A binder for this site on the S4 domain-containing protein of Aneurinibacillus thermoaerophilus has to deal with mixed chemistry: phenylalanines and a proline on a strand, backbone groups at the end of a helix, and flanking lysines. Burying the nonpolar parts pays, but any polar group buried along with them needs a partner to replace the water it loses.

The target sequence: MNILAVLTQTGMCPTHGEARRMVFQGAVKVDKELTNNPDLRLQDGIYEVSVGIKKNCILKICGGQLASFFPRKAGR

The starting nanobody: QVQLVESGGGLVQAGGSLRLSCTASGYTGSFNMMAWYRQAPGKERELVAAIVRGGLAGYADSVKGRFTISRDNTKNTVSLQMDSLKPEDTAVYYCNADKNWSTDDPEFDFWGQGTQVTVSS

The two are predicted to dock like this:
Amino acid sequence: MNILAVLTQTGMCPTHGEARRMVFQGAVKVDKELTNNPDLRLQDGIYEVSVGIKKNCILKICGGQLASFFPRKAGR
Amino acid sequence: QVQLVESGGGLVQAGGSLRLSCTASGYTGSFNMMAWYRQAPGKERELVAAIVRGGLAGYADSVKGRFTISRDNTKNTVSLQMDSLKPEDTAVYYCNADKNWSTDDPEFDFWGQGTQVTVSS
Repeated sequence: MNILAVLTQTGMCPTHGEARRMVFQGAVKVDKELTNNPDLRLQDGIYEVSVGIKKNCILKICGGQLASFFPRKAGR
Repeated sequence: QVQLVESGGGLVQAGGSLRLSCTASGYTGSFNMMAWYRQAPGKERELVAAIVRGGLAGYADSVKGRFTISRDNTKNTVSLQMDSLKPEDTAVYYCNADKNWSTDDPEFDFWGQGTQVTVSS
């Protein structure tokens, strides 16, 4: 599954263009490793994905699609 | 001014069902994410389920297969169908609505006052 589709379908980025810019700017991490490749494809599996310092989730890819996600937000 | 109002809580026997509902007023847009959290006495608040504008949902492991989250974007309503309830599900349940994946920002991240769910054995 393409990283930009991940970012837009979770709503972590509002648009494909914003997702692409955030990847190029080094704001996107997958399993805590920075990526600057907007063509990155994630195989099926479970990943931690972040945008900047505040947006974080655990997500599952199954059959090349997002099967679920779990946002990691601080708070009560 | 955004206000979230929960309803549908109450007392139920183990194995029973409840449906929680939460409606946001004072906002005409569609929230990026809506969610249900819960807090049992002496425990930290935990995420139960979340759903984004496009319908992608996620669940805590402890509720998968028993709870179903849904939303109506035109009414800014989020619901939680809770089936096969257990005493461990006893908690105050809080509605959350978020404009932009914010954390604890009152301009973007809104909370209801909570509704009590009590599951007796």

Numbering runs sequentially along each chain and follows no antibody scheme. All structures and binding effects here were computed rather than measured, and may be mistaken. Each mutant was made from, and compared with, the best design so far, the incumbent.

The first mutant combined L56Q in CDR2 with W101Y in CDR3. L56 had rested on target L66, S68 and F69, while W101 hydrogen-bonded to the target's T10 backbone and lay against its G11, M12, K55, F69 and P71. The pair was predicted to destabilize the complex severely. No reliable binding mode emerged. A more polar side chain at 56 and a smaller ring at 101 could each have cost nonpolar burial.

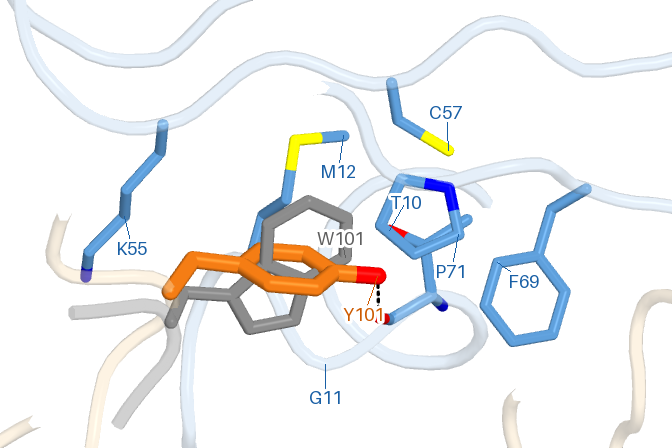
W101Y near target T10, G11, M12, F69 and P71, with the old side chain gray, the new one orange and target residues blue. Only one of the repeated predictions is pictured each time, with dashes for its possible hydrogen bonds; the text follows the consensus of the predictions, so the two can differ.

M33Y replaced a CDR1 methionine that sat against target F69 and P71. Affinity was expected to fall sharply. The tyrosine could not be placed with confidence, perhaps because a broad, rigid ring could not fit where a flexible chain had.

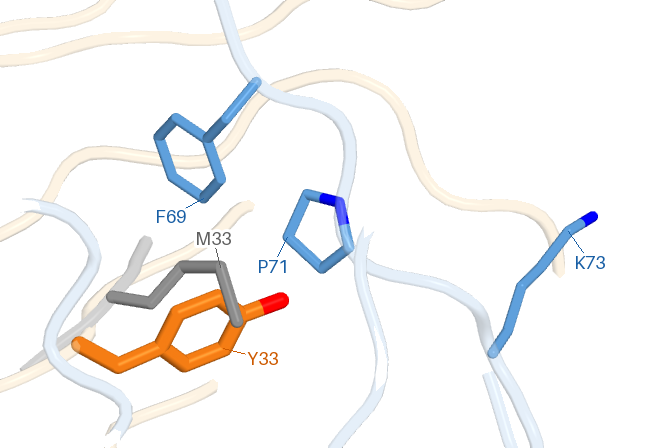
M33Y with target F69, P71 and K73.

Next came G58I in CDR2 and N100H in CDR3, where the glycine had grazed target S68 and F69 and the asparagine had brushed target K55. Together they were predicted to destabilize the complex greatly, and left its geometry uncertain. Isoleucine may have crowded the target strand, though the histidine could also have contributed.

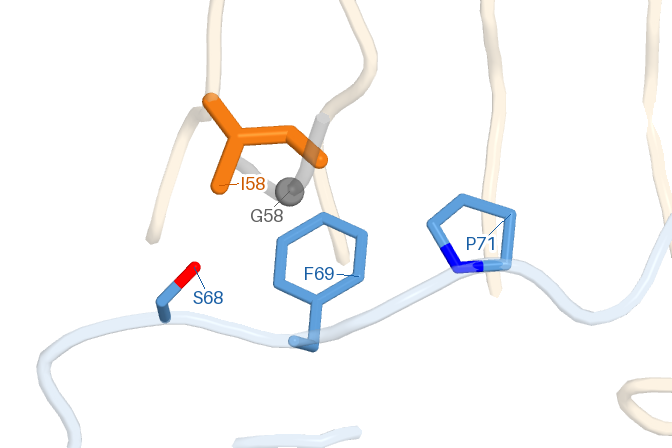
G58I with target S68, F69 and P71.

Y59F took the hydroxyl off a CDR2 residue lightly touching target F69 and F70, and W101D replaced the tryptophan bridging the target's helix end and strand. A large reduction in affinity was expected, with no dependable pose. Putting a small, charged side chain in a largely nonpolar spot seemed the likelier cause, but it was not tested alone.

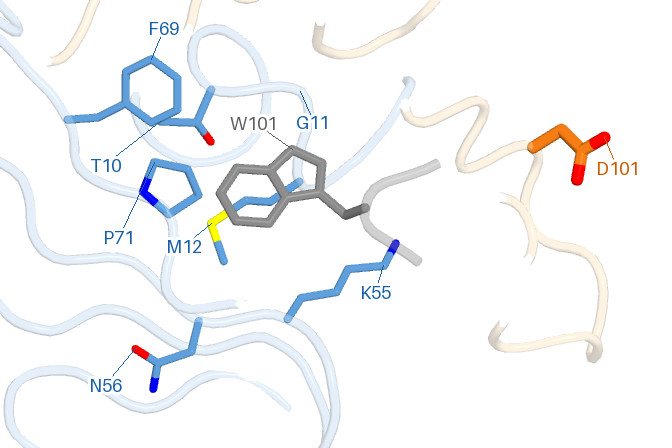
W101D laid onto the earlier design's pose, near target T10, G11, M12, F69 and P71.

G58P, at the glycine skirting target S68 and F69, was paired with T103S, at a CDR3 threonine lying on target A74. The prediction was a much less stable complex with no clear binding mode. Proline restricts the backbone and removes its NH, which might have distorted CDR2, though this mutant could not separate the two substitutions.

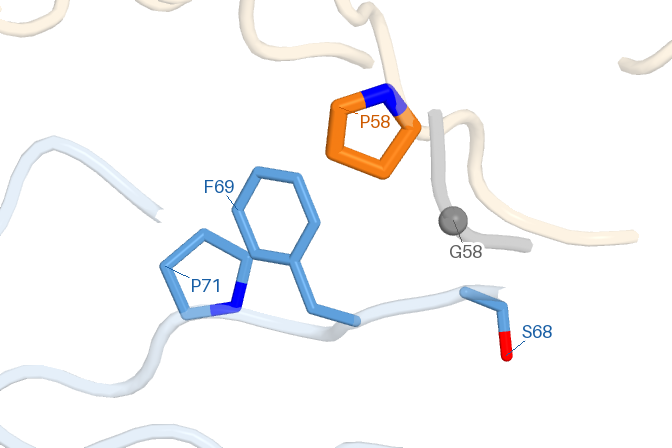
G58P with target S68, F69 and P71.

In CDR3, D98V removed an aspartate salt-bridged to target K73, and N100Y enlarged the residue just reaching target K55. This mutant was expected to reduce affinity greatly, and its contacts could not be read reliably. Lost charge pairing, added bulk or both may have been responsible.

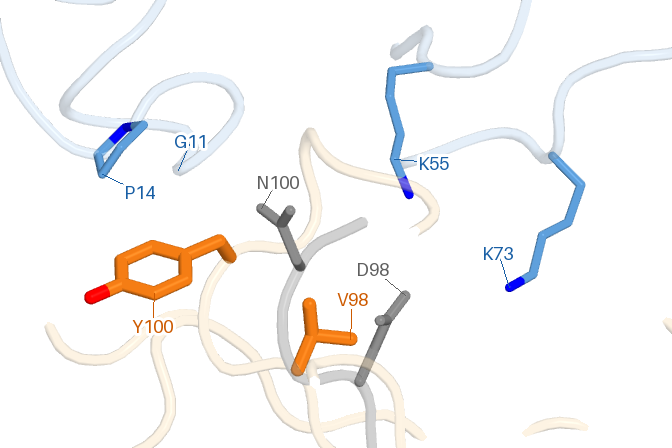
N100Y and D98V with target G11, P14, K55 and K73.

G58A added only a methyl group to the glycine beside target S68 and F69. That alone was predicted to destabilize the complex severely, leaving no trustworthy pose. Either there was no room for a side chain, or the backbone needed a conformation that favors glycine.

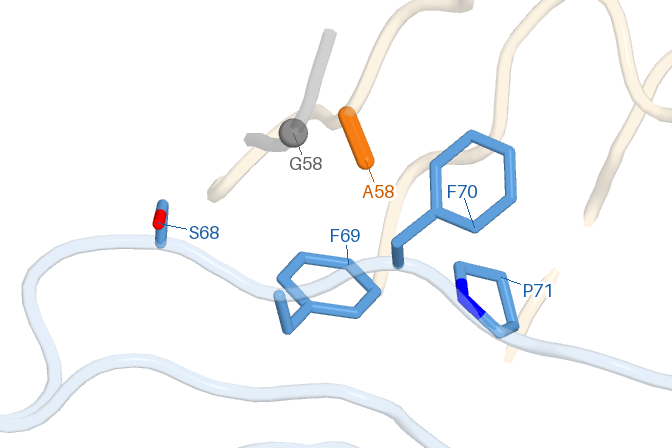
G58A with target S68, F69, F70 and P71.

G58M put a long, flexible chain at the same lightly touching position. Expected affinity dropped steeply, and the binding mode was again unresolved. Flexibility would not help if the obstacle was the first side-chain carbon, which alanine and methionine share.

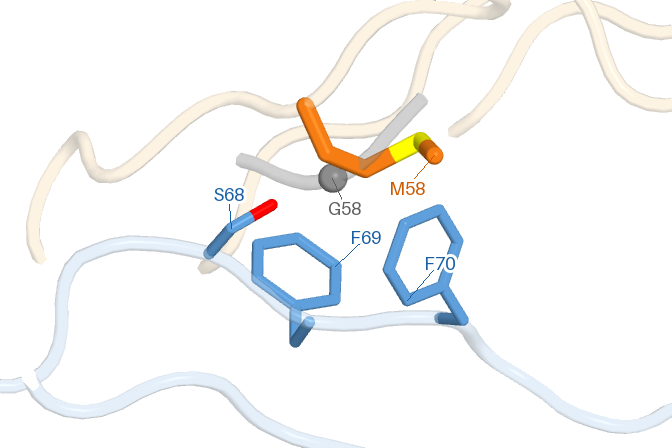
G58M with target S68, F69 and F70.

L56M exchanged the leucine on target L66, S68 and F69 for another hydrophobic residue of similar size. It was predicted to destabilize the complex greatly. With no credible pose to inspect, the reason was uncertain, but leucine's branched shape may have mattered as much as its hydrophobicity.

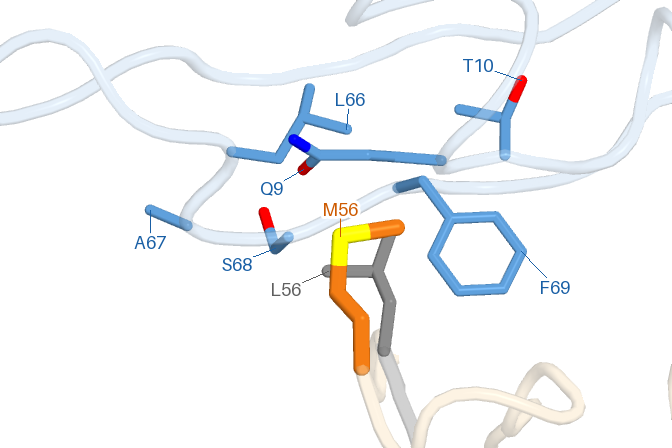
L56M with target Q9, T10, L66, A67, S68 and F69.

L56Y made that same contact residue aromatic, while N100Q lengthened the asparagine near target K55. The combination was expected to reduce affinity sharply and gave no convincing arrangement of the chains. A poor fit for the ring would agree with the methionine result, although the glutamine's share was unknown.

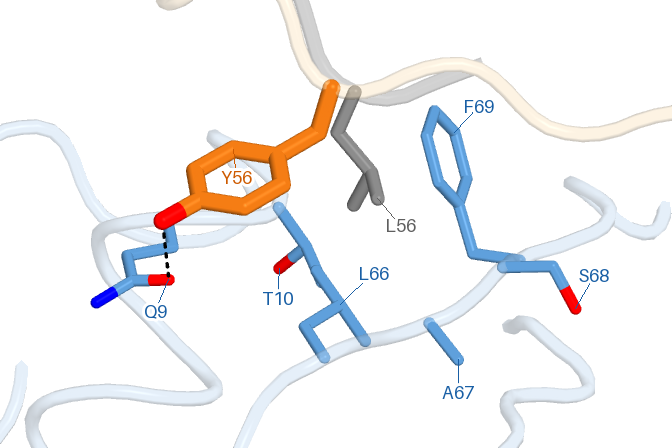
L56Y with target Q9, T10, L66, A67, S68 and F69.

D98T, on its own, replaced the aspartate paired with target K73 by a neutral polar residue. A large loss of stability was predicted for the complex, and no pose could be trusted. Like valine, threonine is uncharged and β-branched, so this background may have needed the salt bridge or disliked the branching.

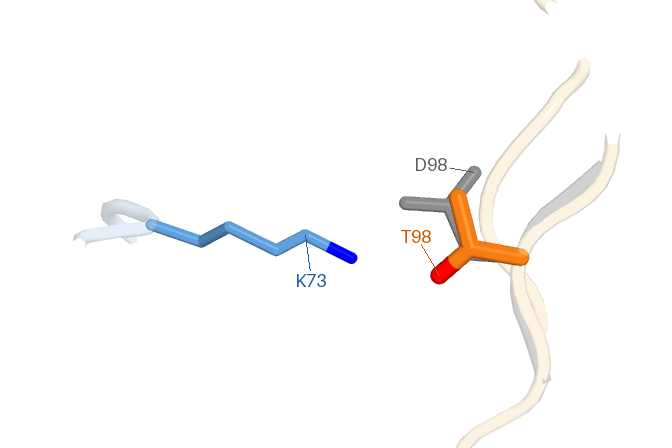
D98T laid onto the earlier design's pose, with target K73.

A57T changed a CDR2 alanine that skimmed target A67, S68 and F69, and D109V removed another CDR3 salt bridge to target K73. The pair was expected to enhance affinity and became the incumbent. T57 formed a backbone-to-backbone hydrogen bond with target F69, V109 made no persistent contact, and binder T103 settled against target K54. Threonine favors extended backbones, so it may have aligned CDR2 with the target strand, though neither substitution was tested alone.

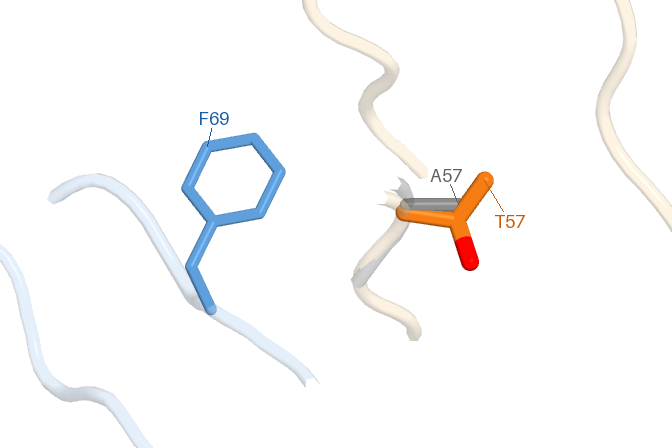
A57T with target F69.

N32V replaced a CDR1 asparagine that lay against target G11 and hydrogen-bonded to its backbone. The substitution was predicted to stabilize the complex greatly and was carried forward. V32 kept the packing on G11 without the hydrogen bond, and binder T103 lost its hold on target K54. The contacts did not explain so large a gain. Possibly valine was cheaper to bury than an amide, or better at holding the loop in shape.

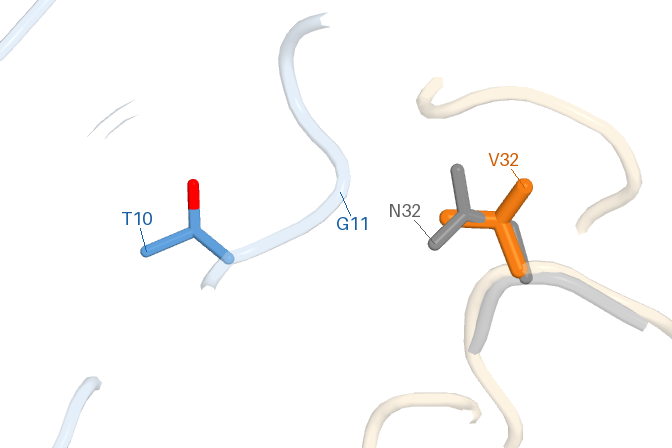
N32V with target T10 and G11.

L56F enlarged the leucine on target L66, S68 and F69, while T57A reverted the threonine whose backbone bonded to F69. Affinity was expected to be much lower. F56 kept leucine's contacts and added target A67, and binder D98 regained a salt bridge to target K73 that had lapsed along the way, but A57 only grazed the strand. The added contacts apparently could not offset the lost backbone bond, a poorly fitting ring, or both.

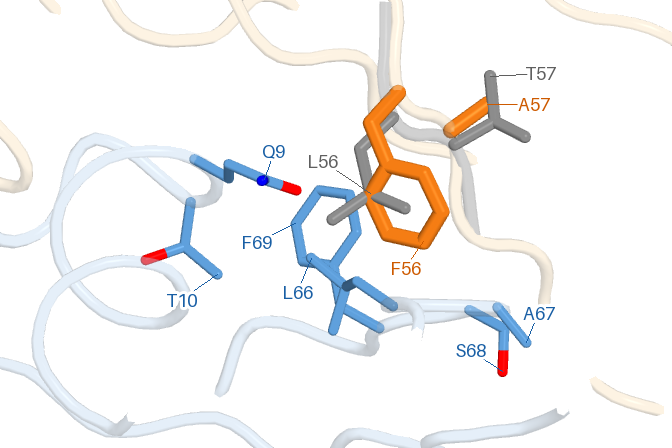
L56F and T57A with target Q9, T10, L66, A67, S68 and F69.

G58F was combined with T103S. In this incumbent the glycine made only glancing contact with target F69 and F70, as did the threonine with target K54 and K73. The mutant was predicted to destabilize the complex severely and had no well-defined pose. Given the alanine and methionine results, the ring at 58 was the natural suspect.

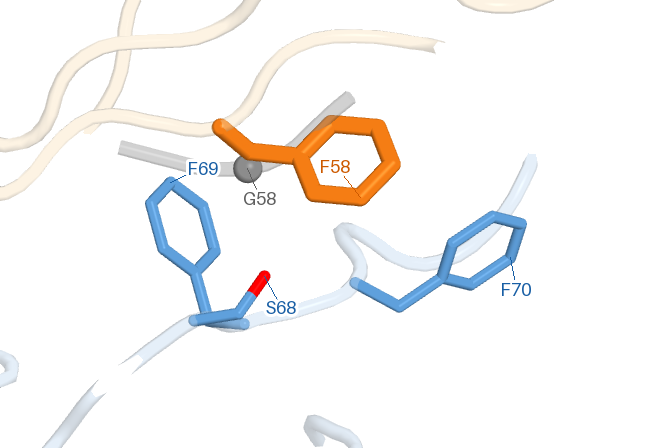
G58F with target S68, F69 and F70.

I51P and Y59N altered CDR2 residues at the edge of the interface, the isoleucine brushing target F69 and the tyrosine brushing F69 and F70. A steep fall in affinity was expected, and the binding mode was unclear. Both positions typically support the nanobody's own fold, so the damage may have been internal.

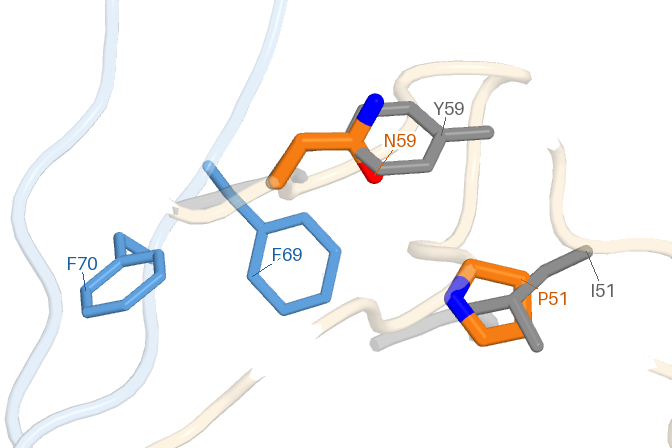
Y59N and I51P laid onto the earlier design's pose, with target F69 and F70.

T103S was then made alone, at the threonine just reaching target K54 and K73. Predicted affinity was essentially unchanged, and the incumbent stayed. S103 lightly touched the same lysines and target A74. The methyl group seemed dispensable, which pointed to G58F as the cause of the loss when the two were combined.

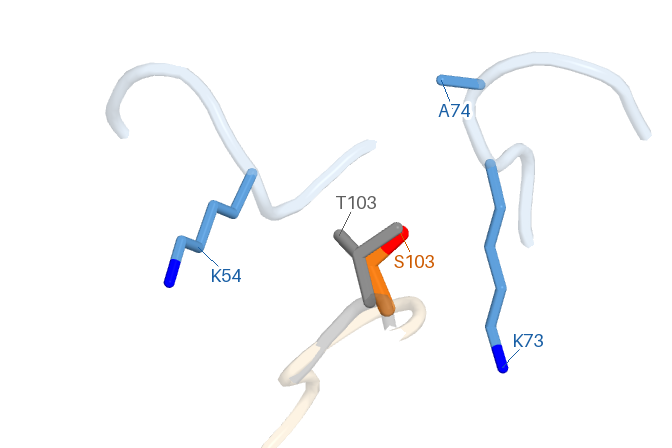
T103S with target K54, K73 and A74.

G54S gave a side chain to a CDR2 glycine that had no lasting contact with the target. It was predicted to stabilize the complex and was kept. S54 lay against target Q9 and hydrogen-bonded to its backbone. A small polar residue probably suited this spot because it could reach a partner near the helix end without adding much bulk.

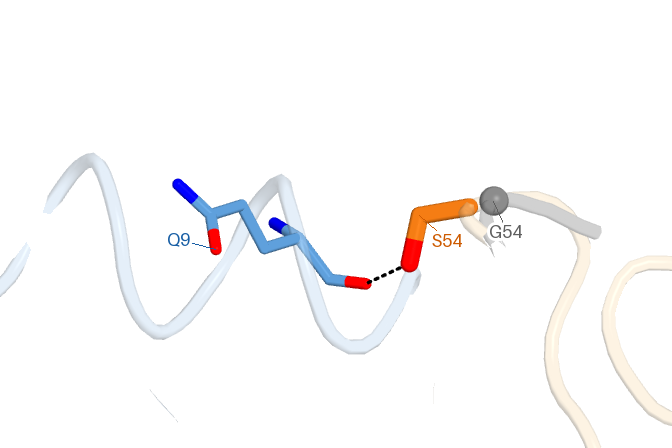
G54S with target Q9.

That mutant was the best overall, carrying N32V, G54S, A57T and D109V. It was expected to have much higher affinity than the starting design, and its interface was modelled with confidence.

The final sequence: QVQLVESGGGLVQAGGSLRLSCTASGYTGSFVMMAWYRQAPGKERELVAAIVRSGLTGYADSVKGRFTISRDNTKNTVSLQMDSLKPEDTAVYYCNADKNWSTDDPEFVFWGQGTQVTVSS

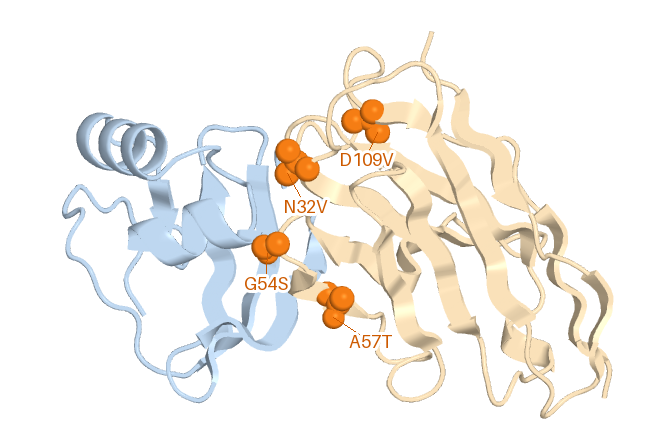
The whole final complex, with the target pale blue, the binder pale orange and side chains that differ from the start as orange spheres.

The predictions favored a mostly nonpolar cover for target F69, F70 and P71, supplied by binder M33, L47, A50, V52, L56 and A60. They also favored keeping W101, which spanned that patch and the target's T10 to M12 segment, although it was only ever replaced alongside another substitution. Around this core, the preferred residues were valine at 32 against target G11, serine at 54 bonding to the Q9 backbone, and threonine at 57, which arrived with D109V and paired its backbone with target F69.

The predictions disfavored any side chain tried at binder position 58, even alanine's, as well as tyrosine at 33 and every tested replacement of L56. Charge pairing with target K73 depended on context: replacing D98 was costly in the starting design, yet the final interface had no steady salt bridge there. Overall, the models favored a snug nonpolar fit and hydrogen bonds to the target backbone over extra bulk along its strand.